The target is a DUF2769 domain-containing protein, or one domain of it. The site considered here combines a helical surface near its N-terminus with neighboring loops. The binder is an antibody Fv, with heavy (HC) and light (LC) chains each numbered sequentially.

Target sequence: MEEERLAICEKCGIYNCMRNLCNSSLYINPDNNTVSDTKKKGYIKGCGCYIPTKIKRESNHCPANKW

Starting binder: VH: QVQLVESGGVVVQPGGSLRLSCAASGFTIKYYVMHWVRQAPGKGLEWVSLIMKVGSLSHYSDSVKGRFTISRDNSKNSLYLQMNSLRTEDTALYYCAKFDYSTGGSYGDSAWGQGTLVTVSS VL: QSVLTQPPSASGTPGQRVTISCSGSSAIIGDDLINWYQHLPGTAPKLLIYSNNNRPSGVPDRFSGSKSGTSASLAISGLQSEDEADYYCAADGGNNKYVFGGGTKLTVL

The predicted pose of the binder on its target:
Amino acid sequence: MEEERLAICEKCGIYNCMRNLCNSSLYINPDNNTVSDTKKKGYIKGCGCYIPTKIKRESNHCPANKW
Amino acid sequence: QVQLVESGGVVVQPGGSLRLSCAASGFTIKYYVMHWVRQAPGKGLEWVSLIMKVGSLSHYSDSVKGRFTISRDNSKNSLYLQMNSLRTEDTALYYCAKFDYSTGGSYGDSAWGQGTLVTVSS
Amino acid sequence: QSVLTQPPSASGTPGQRVTISCSGSSAIIGDDLINWYQHLPGTAPKLLIYSNNNRPSGVPDRFSGSKSGTSASLAISGLQSEDEADYYCAADGGNNKYVFGGGTKLTVL
Repeated sequence: MEEERLAICEKCGIYNCMRNLCNSSLYINPDNNTVSDTKKKGYIKGCGCYIPTKIKRESNHCPANKW
Repeated sequence: QVQLVESGGVVVQPGGSLRLSCAASGFTIKYYVMHWVRQAPGKGLEWVSLIMKVGSLSHYSDSVKGRFTISRDNSKNSLYLQMNSLRTEDTALYYCAKFDYSTGGSYGDSAWGQGTLVTVSS
Repeated sequence: QSVLTQPPSASGTPGQRVTISCSGSSAIIGDDLINWYQHLPGTAPKLLIYSNNNRPSGVPDRFSGSKSGTSASLAISGLQSEDEADYYCAADGGNNKYVFGGGTKLTVL
């Protein structure tokens, strides 16, 4: 579970690997994985979460429904 | 004790290939983004590449993209750099490193090896 | 040329305060977290400051970092002869690519 979730985040265009954060200044279109620095229709804002902690809890989910 | 040991640096001709290895001990690399950093003679530090914790994605400096491939084997606690189409400007001391700092993680920790020397010369 | 610009050299006498600047675009300096490394040739680089102004365990409090606008600074107070080294700023250069400044050679007179 944790490794599967992390692998998904690592490939996500709004993940910041150096800070271990889902970047809340960026937006991703979950249908085609395009990234925007401004809010657009169909785009989901990064949650700002510390990913190593967020992925551990079964009840947590990616706001873009990637896991 | 946290330790990183690079190996594989040798003299090689331009256009040649070389594979560097980095063995980690005292910590488990699967929890860290791992990096290669180099220093050419008389020059500053240059970031070369990183590979994400699971190894699903890697990033490269523009100077090496398309020629170098970073990889990891988490079961062997090891990091690798495959260097192809080598040029004289790739001559450098190559460091293996982890950078462990984050606003969410609160660790001000890093580890570097002592480096392995690659010389690209006719 | 690095996207992070440092003076190539700096100097001071023991006991003085020295600052080393690191300049870049607002996309790199303004929005990002700046780290500082000390490098003594022949040894591995050492992290001095992370995330603009935090010291790792074991780094003396005479080392401090700050960031303002498109510039970051490393300050060394109470300068000592062992502080003679190369100093690098570093940051996320965009798209999960890391970047080092060109480095500053500090001489203790």

All structures and binding outcomes here are computed predictions, not measurements. The starting binder, which the model cannot place confidently on the target, is the current lead at the outset.

The HC G105L substitution is predicted to be roughly neutral for affinity. It adds a hydrophobic side chain to CDR-H3, but the binding pose remains uncertain.

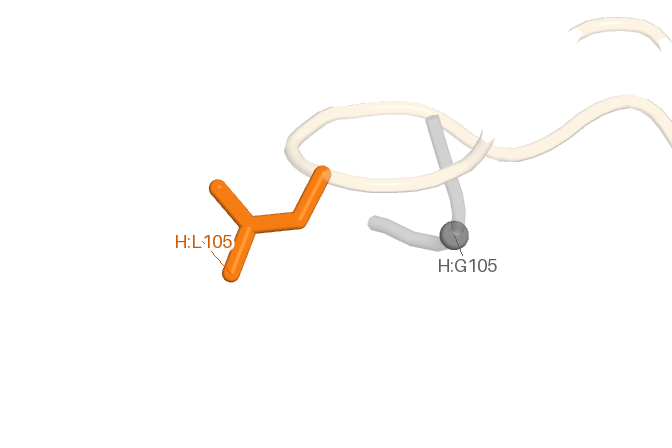
HC G105L, with the earlier binder overlaid on the new pose, shows the old side chain in gray and the new in orange, while target residues, blue in other close-ups, are too distant to appear. In every panel, a dashed line is a polar contact in that particular model; some don't hold up in repeat predictions, and the text doesn't count them.

Swapping in HC S56M + LC D31E is expected to weaken binding. Both side chains lengthen, in CDR-H2 and CDR-L1 respectively, but there is no reliable pose to explain the loss.

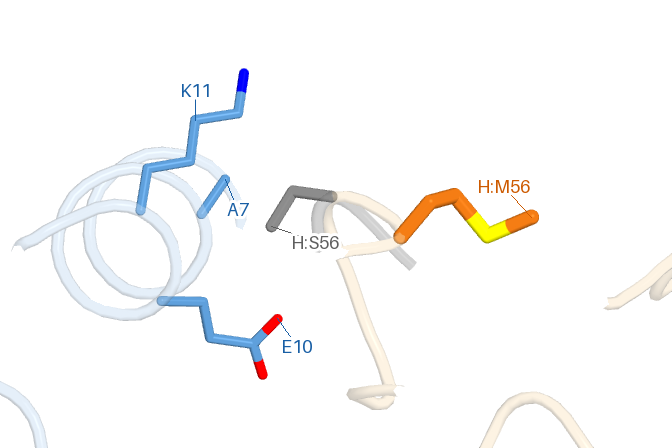
HC S56M is shown with target A7, E10 and K11.

Built from the current lead, HC L50M + HC S102N + HC G104D + LC L33Y is predicted to be the weaker binder. It alters three loops, adding a negative charge to CDR-H3, and no defined interface emerges.

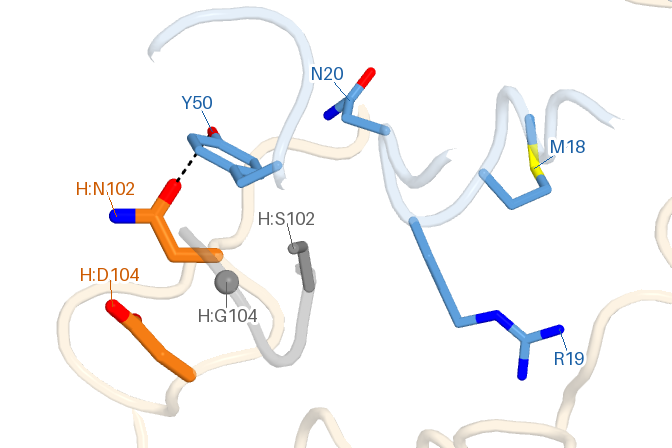
HC S102N + HC G104D is shown with target M18, R19, N20 and Y50.

The HC K53Y + HC V54I + HC L57F + HC G104L substitutions reduce predicted affinity. They make CDR-H2 and CDR-H3 more hydrophobic, yet the binder still has no settled position.

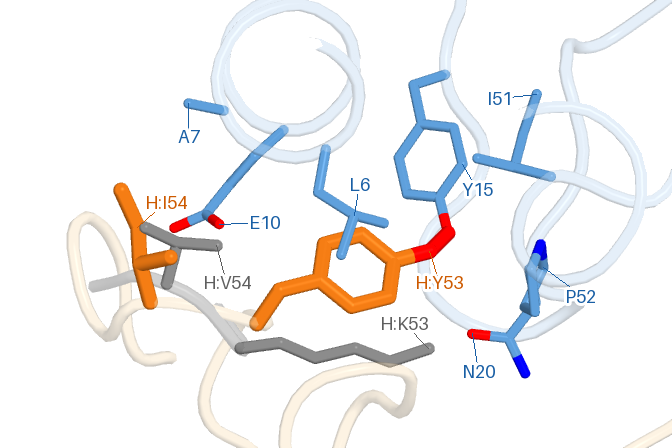
HC K53Y + HC V54I is shown with target residues including L6, E10, Y15 and N20.

Introducing HC V33F + HC V54P + HC G104I + LC L33Y is expected to give a weaker binder. Proline restricts the CDR-H2 backbone and the other changes add bulk, but without a dependable pose none can be singled out.

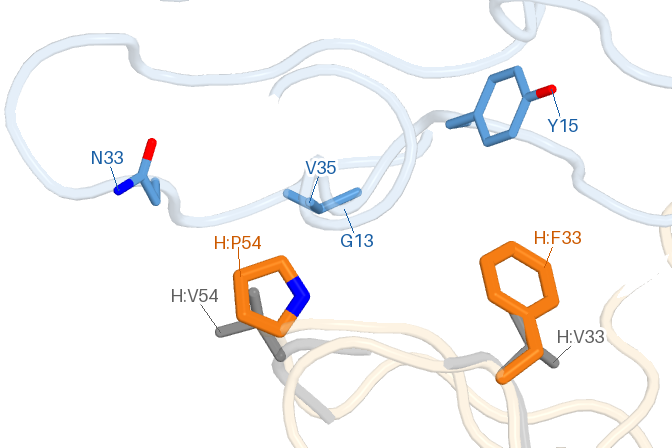
HC V54P + HC V33F is shown with target G13, Y15, N33 and V35, the earlier binder overlaid on the new pose.

The HC L50I + HC S56K variant is modeled as binding more weakly than the current lead. CDR-H2 gains a β-branched residue and a long cationic one, and its contacts remain unresolved.

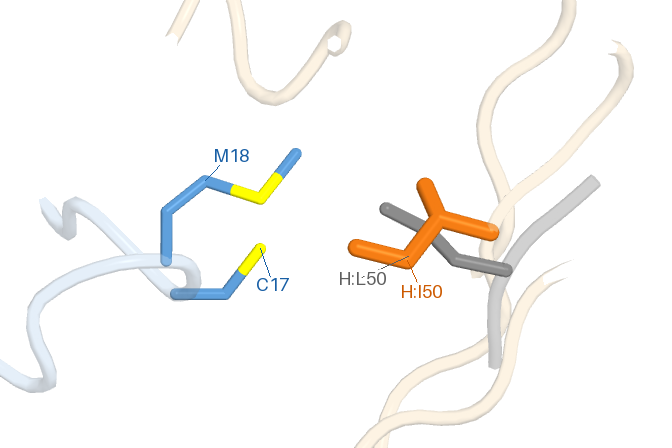
HC L50I is shown with target C17 and M18.

The HC M52K substitution lowers predicted affinity. With the pose still uncertain, this suggests only that a long, charged side chain suits this CDR-H2 position less well than methionine.

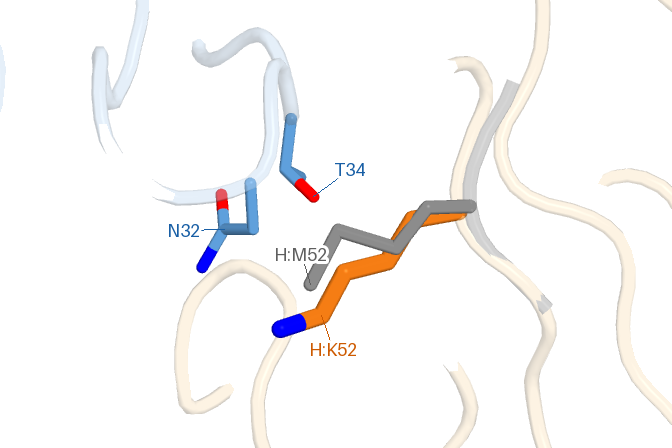
HC M52K is shown with target N32 and T34, the earlier binder overlaid on the new pose.

Swapping in LC L33Y alone is expected to leave binding about the same. No clear pose appears. Since this CDR-L1 tyrosine is tolerated by itself, the earlier losses in designs containing it probably involve the accompanying substitutions.

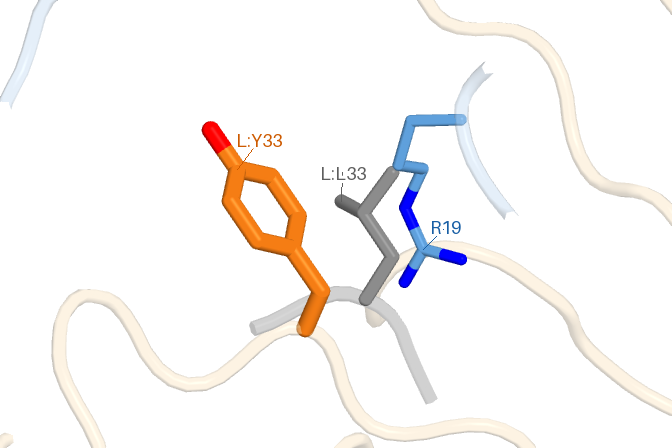
LC L33Y is shown with target R19.

The LC D92N variant is predicted to be a stronger binder than the current lead. A confident pose now appears, in which the CDR-L3 asparagine hydrogen-bonds to target N16 and lies against target M18. Asparagine keeps the shape of aspartate but is uncharged and can donate hydrogen bonds, which plausibly suits a place between an amide and a hydrophobic methionine. This design becomes the current lead.

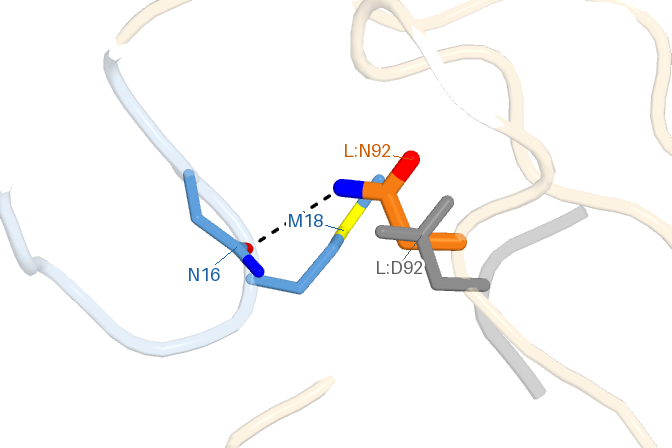
LC D92N is shown with target N16 and M18.

The HC M52T + HC G104Y substitutions enhance predicted affinity. Threonine preserves the methionine's contacts with target E10 and C17, and adds a hydrogen bond to E10. In CDR-H3, where glycine made no lasting contact, tyrosine rests against target Y50 and forms a backbone hydrogen bond with it.

Elsewhere, HC S56 gains packing and a backbone hydrogen bond with target E10, and HC L50 reaches target M18, while HC S102 loses its hydrogen bond to target N20. Either substitution could account for the gain, and both are carried forward.

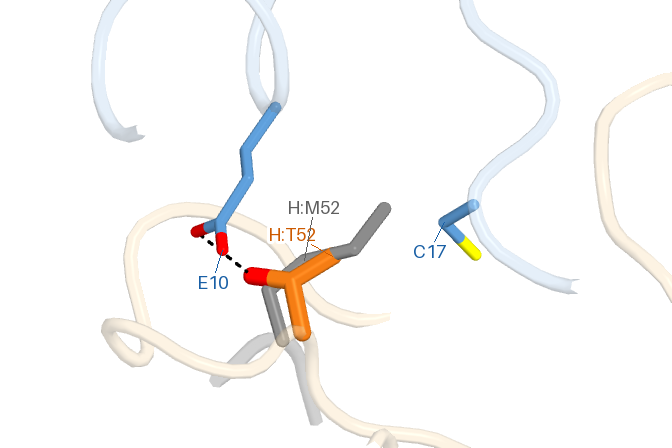
HC M52T is shown with target E10 and C17.

Swapping in HC S102Q + LC Y98W is expected to weaken binding. The serine lay against target R19, whereas glutamine only grazes target N20 and Y50. Tryptophan keeps the CDR-L3 contact with target M18, but the surroundings shift. HC V33 and LC D31 gain contacts, while HC L50 loses target C17 and M18, and HC L57 loses target E10. The larger side chains may disturb the fit, and neither is kept.

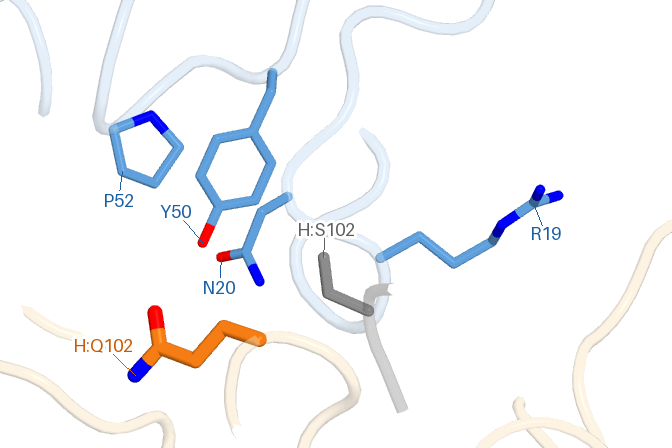
HC S102Q is shown with target R19, N20, Y50 and P52.

The HC S56F variant is predicted to be a far weaker binder than the current lead. Serine sat against target E10 and K11, hydrogen-bonding to E10 through both backbone and side chain. With phenylalanine, the confident pose disappears. The ring is probably too large for this spot against the helix, consistent with the earlier designs carrying methionine or lysine here.

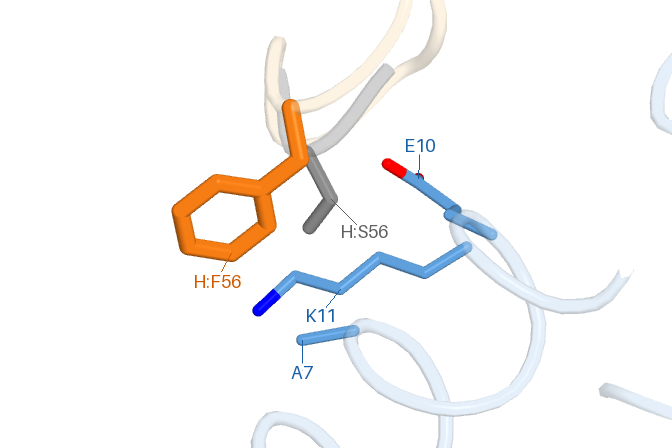
HC S56F is shown with target A7, E10 and K11.

The HC K30R + HC V54L + HC S102D + HC T103D substitutions raise predicted affinity. Two positions that had no stable contact now form salt bridges: HC R30 in CDR-H1 with target E3, and HC D103 with target R19. Leucine retains valine's packing on target E3, L6 and E10 and its backbone bond to E10, and also reaches A7. HC D102 stays against target R19 and adds hydrogen bonds to target N20 and Y50, although HC L57 loses its packing on target E10.

Matched charges and fuller coverage of the helix offer a reasonable explanation, but the contributions cannot be separated. All four substitutions enter the current lead.

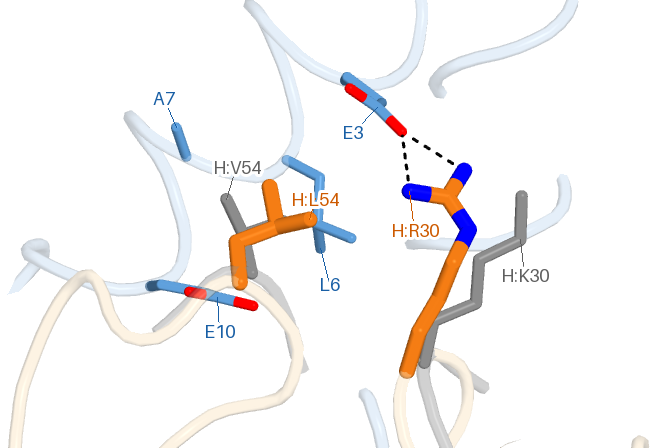
HC V54L + HC K30R is shown with target E3, L6, A7 and E10.

Introducing LC N53S + LC Y98L is expected to give a weaker binder. LC position 53, in CDR-L2, has no persistent target contact before or after. Leucine only brushes target M18, which tyrosine packed against, and the salt bridge between LC D32 and target R19 is lost. Loss of the aromatic ring is the likelier cause, though it is not tested alone. The current lead stands.

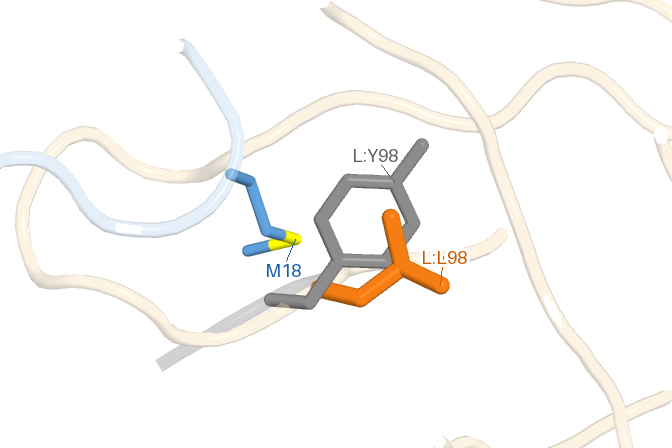
LC Y98L is shown with target M18.

Built from the current lead, HC V33Y + HC L54I + LC D32S + LC N92R is predicted to be much the weaker binder. All four original residues touched the target: HC V33 at C17, HC L54 along the helix, LC D32 at R19 and LC N92 at M18. The variant has no reliable pose. Removing a salt bridge, reshaping the helix contact and crowding the target loop could each contribute, and the design is set aside.

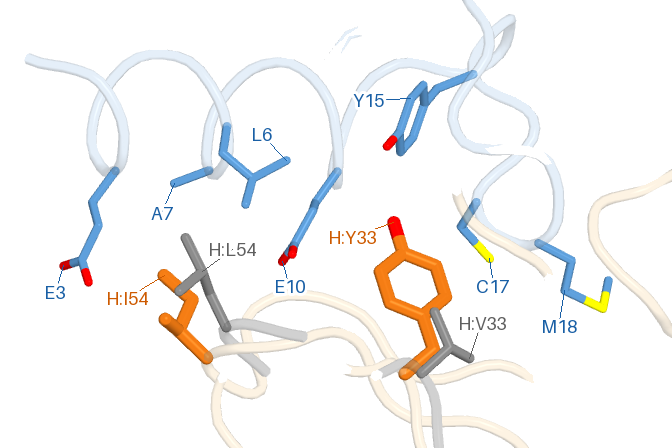
HC L54I + HC V33Y is shown with target residues including L6, E10, C17 and M18, the variant overlaid on the earlier pose.

The HC S56A + HC L57A + HC Y101F + HC D102Y substitutions enhance predicted affinity. HC A56 gives up serine's side-chain hydrogen bond but keeps the backbone bond to target E10, and packs against target A7 as well as E10 and K11. Small size thus seems to matter more here than the hydroxyl. HC position 57 remains marginal.

In CDR-H3, HC Y101 had a backbone bond to target M18 and packed against M18 and R19. Phenylalanine makes no stable contact, and HC Y102 takes over that packing, giving up the aspartate's hydrogen bonds. HC D103 trades its salt bridge for a hydrogen bond to target N20, HC Y104 regains a backbone bond to target Y50, and HC V33 leaves target C17. Such mixed changes do not pinpoint the source of the gain. All four substitutions are kept.

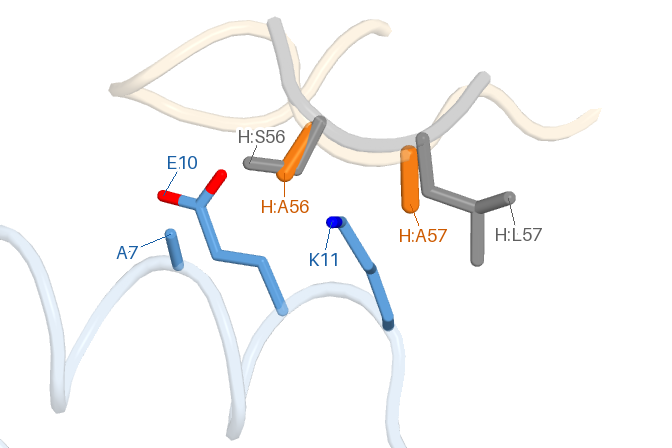
HC S56A + HC L57A is shown with target A7, E10 and K11.

This design is the best overall, with a confident interface and predicted binding far stronger than at the start.

Final binder: VH: QVQLVESGGVVVQPGGSLRLSCAASGFTIRYYVMHWVRQAPGKGLEWVSLITKLGAASHYSDSVKGRFTISRDNSKNSLYLQMNSLRTEDTALYYCAKFDFYDYGSYGDSAWGQGTLVTVSS VL: QSVLTQPPSASGTPGQRVTISCSGSSAIIGDDLINWYQHLPGTAPKLLIYSNNNRPSGVPDRFSGSKSGTSASLAISGLQSEDEADYYCAANGGNNKYVFGGGTKLTVL

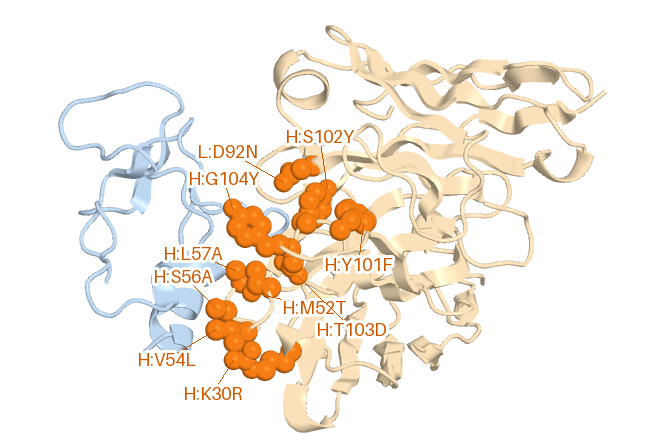
The final complex shows the target in pale blue, the binder in pale orange and the side chains that differ from the start as orange spheres.

On the target helix, the predictions favor a binder that surrounds E10 with hydrogen-bond donors, here the side chain of HC T52 and the backbone of HC K53, L54 and A56. They favor a small residue at HC 56, leucine at HC 54 against target L6 and A7, and arginine at HC 30 opposite target E3.

In the target loops, they favor enclosing M18 with HC H35, L50 and Y102 and LC Y98, with a neutral amide at LC 92 bonding to target N16. LC N96 bonds to the backbone of target Y15 and C17, the acidic LC D32 pairs with target R19, HC D103 bonds to target N20, and the aromatic HC Y104 meets target Y50.

The clearest things to avoid are bulk at HC 56, aspartate at LC 92 and lysine at HC 52. Replacing LC Y98 or LC D32 also appears unfavorable, although that evidence comes only from combined substitutions.